# Shaping an antibody against FliS

Our target is the flagellar secretion chaperone FliS, from Bacillota.

Target sequence: MSMNANAYKQTYNNAQVMTAPPGELTLMLYNGAIKFLKLAINAMKAKQIEETNKNIQRAQDVISELMCTLNMDVEISKNLMALYDFMNRHLLQANIKKDPALVTEVLDLVEDLRNTWVEVIKVNRSQSAQVANGLA

Starting antibody Fv, numbered sequentially along each chain: VH: QVQLVQSGAEVKKPGASVKVSCKAFGYTFLVSYIHWVRQAPGQGLEWVGWINTLVGLTNYAQKFQGRVTMTRDTSISTAYMELSRLRSDDTAVYYCARARQTRKPLTIWGQGTMVTVSS VL: DIQMTQSPSSVSASVGDRVTIACRASESIGDYLNWYQQRPGKAPQLLIYAADNLHSGVPSRFSGSGSGTDFTLTINSLQPEDFATYYCQQSYSIPPTFGGGTKLEIK

Modelled complex:
């Protein structure tokens, strides 16, 4: 497991993170990135340079962990890799410029990804329940 | 600026199929929902279904279940709607429209594609 | 499915008038109610989202109100370019559903 994954788990240090299924872990990583991006926006508006740098770097670390977990044999992983790479580059520019609008653009994308993942999880659980009930 | 450009008008006979394309300009295609909405001449708007552009998850109105297939090609930012076993009451303008998320509004609309089904 | 009932089906009004269009949902949809304007021969365009938020570029003479099941679109000081059909749409649950439309004719 990468140093970024361990740092995320240590930061959240709770039974949910340690025992979550892989799909739930991805959801928790998105929620973690969202948290750090929101904290960075607040710190930027408050002119807190050290807190801004810290939270942007933590958001980038979570996004890098998401990149490291991709199975590049899966078609959508190419699209996800490009999005995650864009997010990290955009956050670098946002941090250099101290521009909360650029952070907000990344936050919106991560929230959209998180919501998409929630919908995928719902469909998978519904289909699994139907198979378990002998509908297959 | 996100723009949705649809394929041209189609004239089909009953029993045939039609495939309408919807090309998006801009990166917002990849993390969004493309909805398909139709409007028969002089009638209101009727939802056909949506496709999530990232993962390809679809949802179809029950009326169209079994006759409609929605796909996308992320490499060319294009969504498709194919409607089979066409009947005269499928004559309509078919719109694609973009929503950012499942409960968000349809913020960008294509120009529409007239599909005429006649003997 | 959540049914959307729109009234009136048509209305004639003069430039400068105040017009009110009603939309009723068959069950509570919170504030997940959107309004679209469709000019003749054109695609629909978003006018109001989340019951009362104007979309970018929409004139301030348009306003929306309501929550739950009863919603209203109001046009203050009607202009000639407001000749169009207006649709409400719930985005709360799948399938999203549209009202039957209200055709606004300007005398």
């Amino acid at each position: 497991m990468s140093m970024n994954a361990n740092a995320y788990k240590q930061t959240y240090n709770n039974a949910q993170v340690m025992t979550a299924p892989p799909g739930e872990l991805t959801l928790m990583l998105y929620n973690g990135a969202i948290k750090f991006l929101k904290l960075a926006i607040n710190a930027m508006k408050a002119k807190q340079i050290e807190e801004t740098n810290k939270n942007i770097q933590r958001a980038q670390d979570v996004i890098s962990e998401l990149m490291c977990t991709l199975n590049m044999d899966v078609e959508i992983s190419k699209n996800l890799m490009a999005l995650y790479d864009f997010m990290n580059r955009h956050l670098l520019q946002a941090n250099i410029k101290k521009d909360p609008a650029l952070v907000t653009e990344v936050l919106d994308l991560v929230e959209d990804l998180r919501n998409t993942w929630v919908e995928v999880i719902k469909v998978n659980r519904s289909q699994s329940a139907q198979v378990a009930n002998g509908l297959a | 600026q996100v723009q949705l450009v649809q394929s041209g008008a189609e004239v089909k006979k009953p029993g045939a199929s039609v495939k309408v394309s919807c090309k998006a300009f801009g990166y917002t295609f990849l993390v969004s929902y493309i909805h398909w909405v139709r409007q028969a001449p002089g009638q209101g708007l009727e939802w056909v279904g949506w496709i999530n552009t990232l993962v390809g998850l679809t949802n179809y109105a029950q009326k169209f279940q079994g006759r409609v297939t929605m796909t996308r090609d992320t490499s060319i930012s294009t969504a498709y709607m194919e409607l089979s076993r066409l009947r005269s009451d499928d004559t309509a303008v078919y719109y694609c429209a973009r929503a950012r998320q499942t409960r968000k509004p349809l913020t960008i609309w294509g120009q529409g594609t007239m599909v005429t089904v006649s003997s | 499915d959540i049914q959307m009932t729109q009234s009136p089906s048509s209305v004639s009004a003069s430039v400068g008038d105040r017009v009110t269009i009603a939309c009723r949902a068959s069950e509570s949809i919170g504030d997940y109610l959107n309004w679209y304007q469709q000019r003749p021969g054109k695609a629909p365009q978003l006018l109001i989202y989340a019951a009362d938020n104007l979309h970018s570029g929409v004139p301030s003479r348009f306003s929306g109100s309501g929550s739950g099941t009863d919603f209203t679109l109001t046009i203050n000081s009607l202009q000639p370019e407001d000749f169009a059909t207006y649709y409400c749409q719930q985005s709360y649950s799948i399938p999203p559903t549209f009202g039957g439309g209200t055709k606004l004719e300007i005398k």

Every structure here is computed, and every effect on binding is judged from those predicted complexes rather than measured.

## The heavy-chain loops and the target's helices

We begin in CDR-H2 with heavy-chain Leu57 to Val, which is predicted to bind worse than the starting design. Leucine rests against target Val123, whereas valine keeps no steady contact. Being a carbon shorter, it probably cannot reach that hydrophobic partner. The starting design remains the current lead.

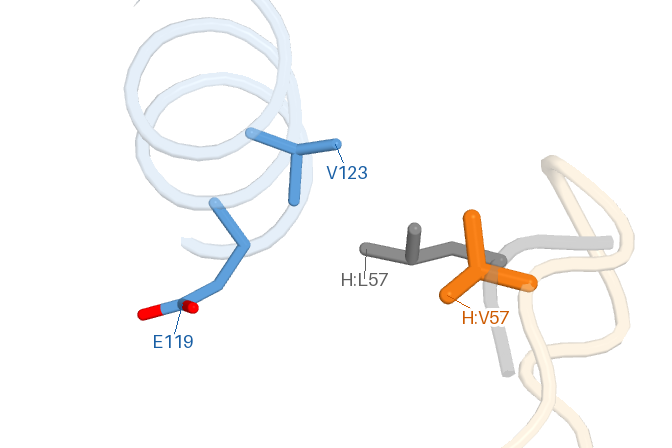
Heavy-chain Leu57 to Val, with the old side chain in gray, the new one in orange, and target Glu119 and Val123 in blue. These views use one predicted model apiece and draw its polar contacts as dashes; only those that persist from model to model count as bonds in the text.

Next we combine heavy-chain Val31 to His, Tyr33 to Leu and Gln101 to Lys. The predicted effect is strongly negative. In the current lead's CDR-H1, Val31 lies against target Asp112 and Leu113, and Tyr33 grazes target Thr116 and Glu119. In CDR-H3, Gln101 hydrogen-bonds to target Asp112 and Asn115. Lysine beside an aspartate sounds attractive, but it cannot both donate and accept hydrogen bonds as glutamine can. The mutant cannot be placed reliably, so we cannot say which substitution is responsible.

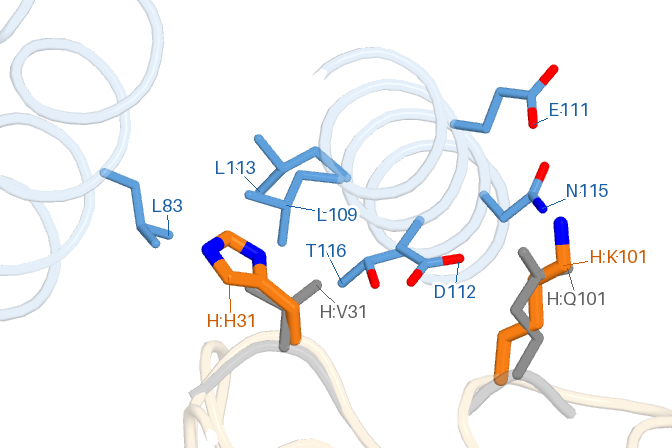
Heavy-chain Gln101 to Lys and Val31 to His, laid onto the earlier design's pose near target Asp112, Leu113 and Asn115.

Heavy-chain Leu30 to Phe, Leu57 to Arg and Arg100 to Gly together are predicted to diminish binding sharply. Beforehand, Leu30 in CDR-H1 touches target Asn79 and Leu83, Leu57 meets target Val123, and Arg100 in CDR-H3 forms a salt bridge with target Asp112. Glycine cannot make that bridge, and arginine at 57 brings charge to a hydrophobic contact. Either might hurt, as might the bulkier ring at 30, but the mutant's placement is too uncertain to tell.

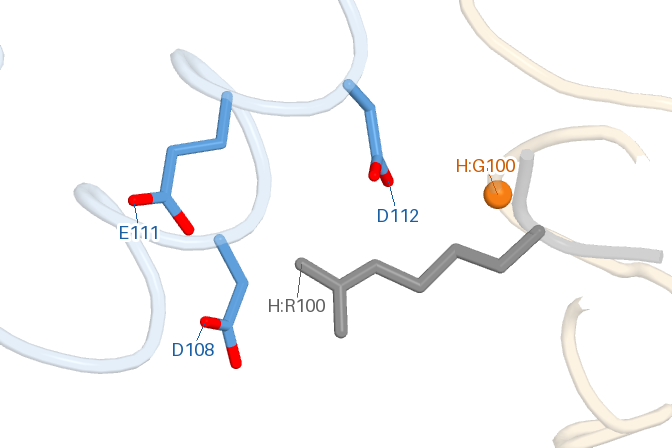
Heavy-chain Arg100 to Gly, with target Asp108, Glu111 and Asp112.

## Light-chain loops and heavy-chain contacts

Now consider light-chain Pro96 to Leu, in CDR-L3. It is predicted to be tolerated, with binding about unchanged. Neither residue has a steady contact with FliS, and we keep the current lead.

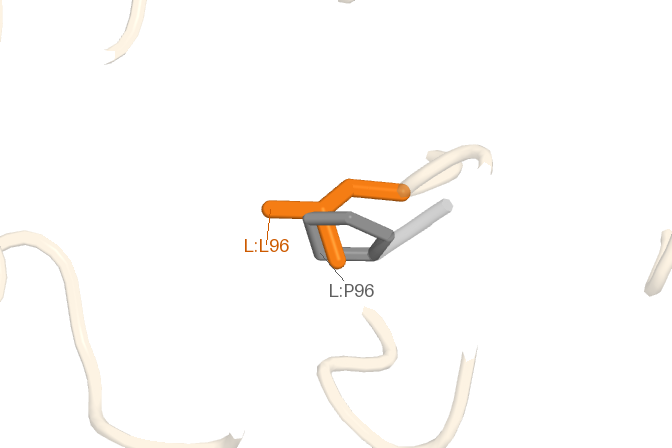
Light-chain Pro96 to Leu, with no target residue close enough to draw.

Our next mutant carries heavy-chain Tyr27 to Ile, Leu57 to Phe and Arg100 to Tyr, and is predicted to bind far worse. Tyr27, in CDR-H1, originally leans on target Phe86. The substitutions remove that aromatic pairing, put a rigid ring where leucine meets target Val123, and take away the positive charge facing target Asp112. No trustworthy arrangement of the complex emerges, so these remain possible causes.

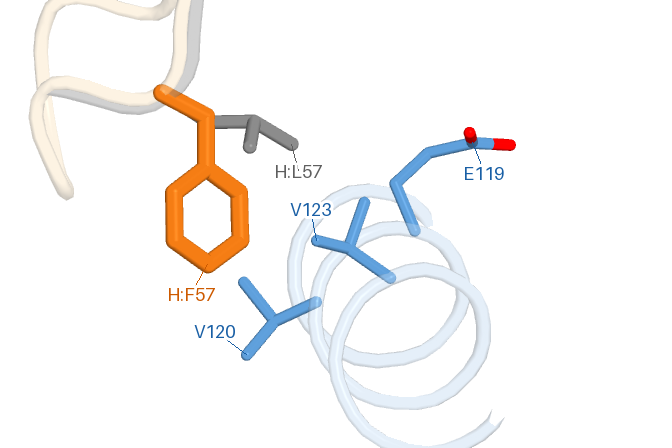
Heavy-chain Leu57 to Phe, laid onto the earlier design's pose beside target Glu119, Val120 and Val123.

What about heavy-chain Tyr27 to Asn, Val31 to Trp and Leu57 to Tyr? This combination is predicted to be severely damaging. Again the ring beside target Phe86 goes, and larger side chains replace those touching target Asp112, Leu113 and Val123. Tryptophan may crowd a space that suits valine, although we have no dependable picture of the new contacts.

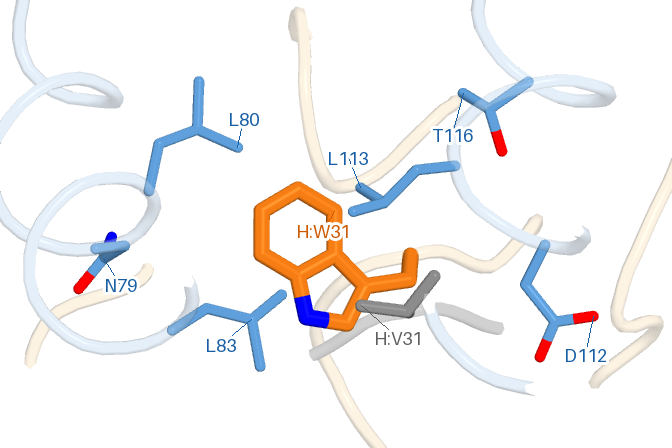
Heavy-chain Val31 to Trp, among target residues including Leu83, Asp112, Leu113 and Thr116.

Light-chain Asp31 to Asn, in CDR-L1, leaves predicted binding about the same. It removes a negative charge, but neither side chain steadily engages the target. We do not carry it forward.

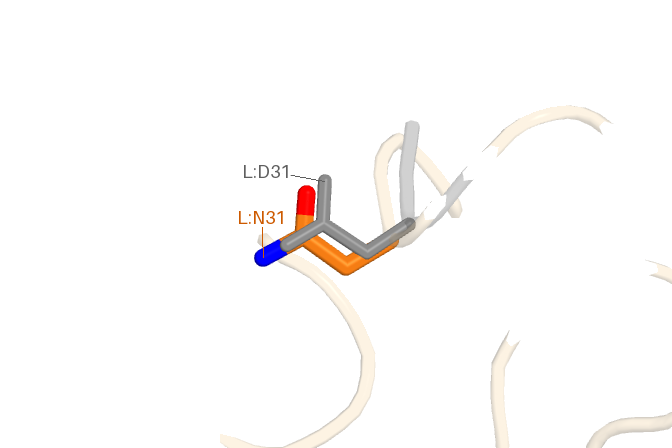
Light-chain Asp31 to Asn, with no target residue near enough to show.

For light-chain His55 to Glu, in CDR-L2, the predicted effect is essentially neutral. Here we add a negative charge, again at a position without lasting target contact before or after. The current lead stands.

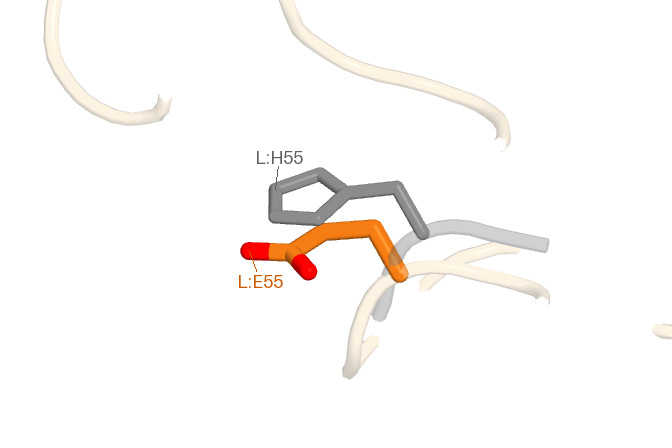
Light-chain His55 to Glu, with no target residue within drawing range.

Take heavy-chain Tyr27 to Ile, Leu30 to Tyr and Gln101 to Tyr together, and predicted binding is greatly diminished. The original residues meet target Phe86, the Asn79 and Leu83 patch, and the Asp112 and Asn115 pair, respectively. Stiff tyrosine rings may struggle to reproduce leucine's fit or glutamine's hydrogen bonds. This mutant finds no convincing position on FliS, so that is only an inference.

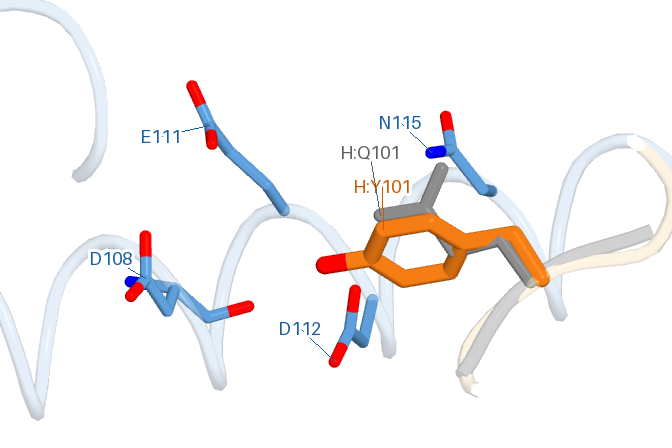
Heavy-chain Gln101 to Tyr, laid onto the earlier design's pose with target Asp108, Glu111, Asp112 and Asn115.

## The target helix from Asn115 to Val123

Now we combine heavy-chain Leu57 to Ile and Ala99 to Ser with light-chain Ile94 to Glu. The predicted effect is strongly positive, and this mutant becomes the current lead, with all three substitutions carried forward.

Where leucine touches only target Val123, isoleucine lies against Glu119, Val120 and Val123. It is the same size but branches nearer the backbone, a shape that may fit this helix better. Elsewhere, heavy-chain Val31 gains contact with target Leu109, and heavy-chain Tyr33 now touches and hydrogen-bonds to target Asn115. Heavy-chain position 99, in CDR-H3, and light-chain position 94, in CDR-L3, make no steady contact before or after. Ile57 is the visible change at the interface, but we cannot separate its contribution from theirs.

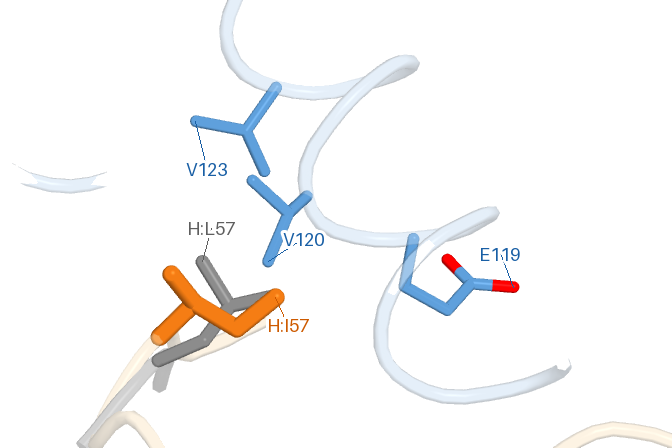
Heavy-chain Leu57 to Ile, with target Glu119, Val120 and Val123.

From here we try heavy-chain Thr102 to Gln, in CDR-H3, which is predicted to bind much worse. Threonine hydrogen-bonds to target Asn115 through both backbone and side chain, and also bonds to and rests against target Glu119. Glutamine merely brushes Glu119, perhaps because its polar group sits too far out. The newly gained contacts of heavy-chain Val31 and Tyr33 disappear too.

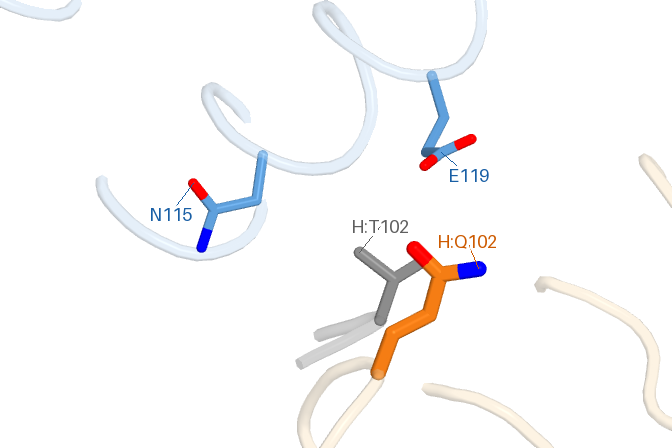
Heavy-chain Thr102 to Gln, beside target Asn115 and Glu119.

The next mutant has heavy-chain Tyr33 to Arg and Ser99 to Phe, plus light-chain Tyr32 to Pro. These are predicted to be highly damaging. Of the original residues, only Tyr33 steadily engages FliS, at Asn115 and Glu119. Losing its ring could matter, while phenylalanine in CDR-H3 or proline in CDR-L1 could distort a loop. The modelled complex is too uncertain to decide.

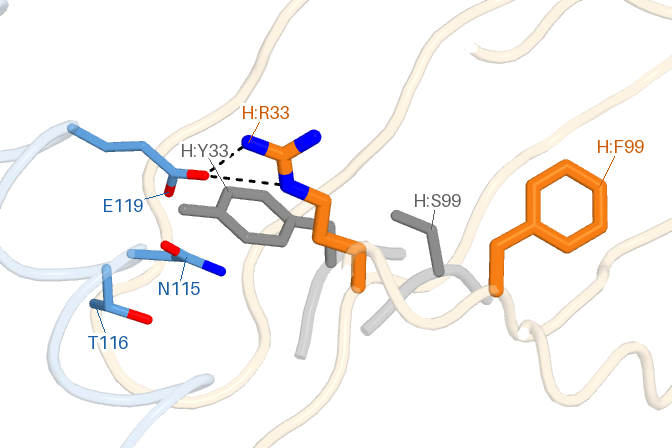
Heavy-chain Tyr33 to Arg and Ser99 to Phe, with target Asn115, Thr116 and Glu119.

With heavy-chain Tyr33 to Ser alone, the predicted effect is strongly negative, and the antibody no longer settles reliably on FliS. Serine keeps a hydroxyl but lacks the ring. We can infer that the ring both supplies surface against target Asn115 and Glu119 and carries the hydroxyl out to Asn115.

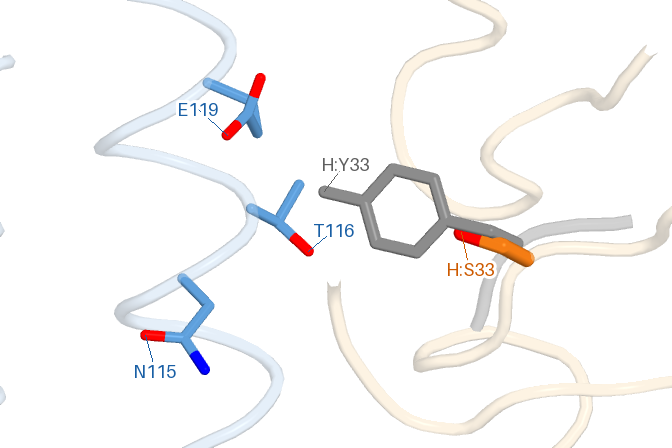
Heavy-chain Tyr33 to Ser, with target Asn115, Thr116 and Glu119.

Heavy-chain Thr102 to Ser removes just a methyl group, and is predicted to diminish binding greatly. Serine only skims target Glu119, and this position's hydrogen bonds are gone. Heavy-chain Tyr33 also lets go of target Asn115, and heavy-chain Asn52 loses its close fit against target Thr116. A hydrogen bond gained between heavy-chain Gln101 and target Asn115 does not compensate. Since glutamine and serine both fare badly, threonine's short, branched shape probably holds its hydroxyl and the loop in position.

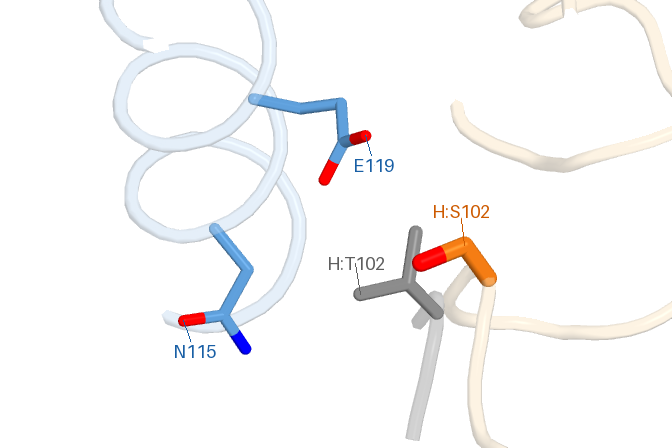
Heavy-chain Thr102 to Ser, beside target Asn115 and Glu119.

## CDR-H2 and CDR-L3

We turn to heavy-chain Asn52 to His, in CDR-H2, which is predicted to bind far worse. Both residues touch and hydrogen-bond to target Thr116, so the local contacts do not explain it. Elsewhere, heavy-chain Leu30 loses target Leu83, heavy-chain Val31 loses target Leu109, and heavy-chain Tyr33 loses its hydrogen bond to target Asn115, while heavy-chain Gln101 gains one there. The larger ring may nudge the whole interface out of register.

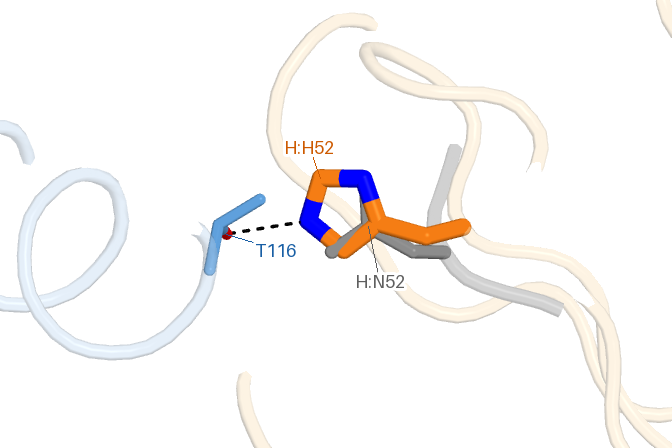
Heavy-chain Asn52 to His, with target Thr116.

Nearby, heavy-chain Trp50 to His is predicted to be damaging, though less severely. Tryptophan's broad ring lies against target Glu119, and the smaller histidine apparently cannot hold that contact. Once more, heavy-chain Val31 and Tyr33 part from target Leu109 and Asn115, while heavy-chain Gln101 picks up its bond to Asn115.

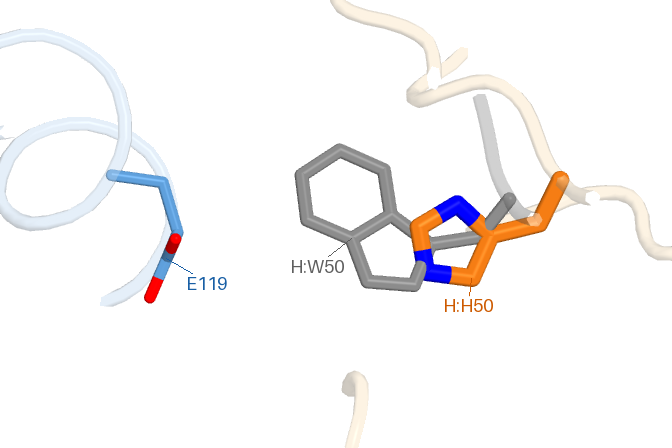
Heavy-chain Trp50 to His, with target Glu119.

Light-chain Pro96 to Leu, now made on the current lead, is predicted to boost binding, and we keep it. Neither residue steadily touches FliS, so direct contacts offer no explanation. Replacing proline might alter CDR-L3 and the way it supports the heavy-chain loops. Recall that the same substitution is neutral in the starting design: its predicted value depends on the background.

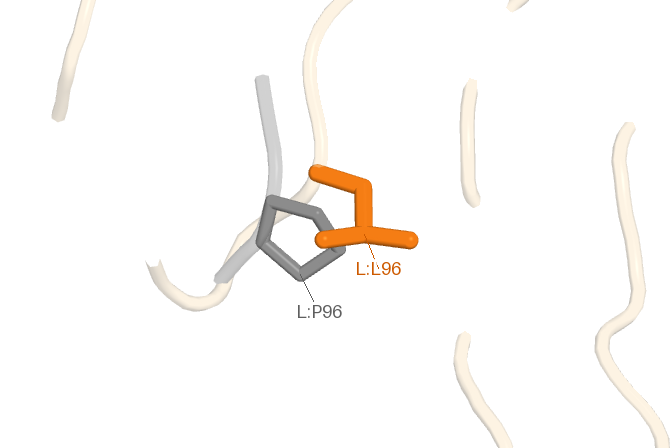
Light-chain Pro96 to Leu, with no target residue close enough to appear.

## The whole interface

The best design carries heavy-chain Leu57 to Ile and Ala99 to Ser, with light-chain Ile94 to Glu and Pro96 to Leu. It is predicted to bind far better than the start, and its interface is modelled with confidence.

Final sequences: VH: QVQLVQSGAEVKKPGASVKVSCKAFGYTFLVSYIHWVRQAPGQGLEWVGWINTLVGITNYAQKFQGRVTMTRDTSISTAYMELSRLRSDDTAVYYCARSRQTRKPLTIWGQGTMVTVSS VL: DIQMTQSPSSVSASVGDRVTIACRASESIGDYLNWYQQRPGKAPQLLIYAADNLHSGVPSRFSGSGSGTDFTLTINSLQPEDFATYYCQQSYSEPLTFGGGTKLEIK

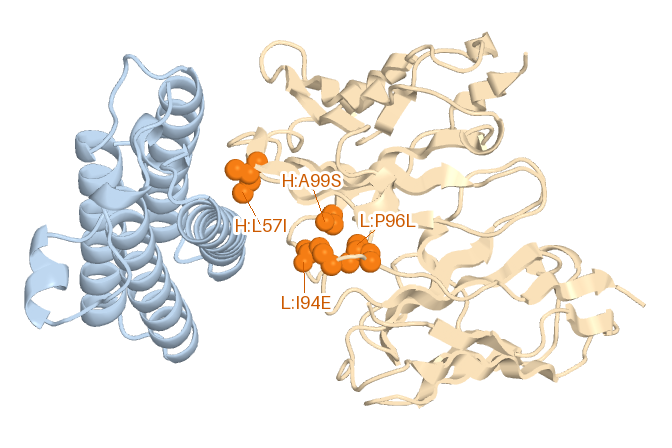
The final complex, with FliS in pale blue, the antibody in pale orange, and side chains that differ from the start as orange spheres.

So what does FliS want? The predictions favor an interface carried by the heavy chain, with aliphatic side chains on the largely hydrophobic patches. Heavy-chain Leu30 and Val31 cover target Leu83, Leu109 and Leu113. Heavy-chain Leu54 and Val55 cover target Ile76, Leu80, Trp117 and Val120, and heavy-chain Ile57 extends to target Val123.

Around target Asn115, Thr116 and Glu119, they favor precise shapes on the heavy chain: a hydroxyl-bearing ring at Tyr33, a broad aromatic at Trp50, a small amide at Asn52 and a branched alcohol at Thr102. Single substitutions support each of these. Heavy-chain Arg100 and Gln101 offer charge and hydrogen bonding to target Asp112, and heavy-chain framework Thr74 bonds to target Asn79, though none is tested alone.

The predictions argue against shortening heavy-chain positions 33, 50, 57 or 102, enlarging 52 or 102, or replacing several contact residues at once with very different side chains. They favor preserving that polar network while exploring subtle changes of shape beside it, and revisiting positions outside the interface as the design changes.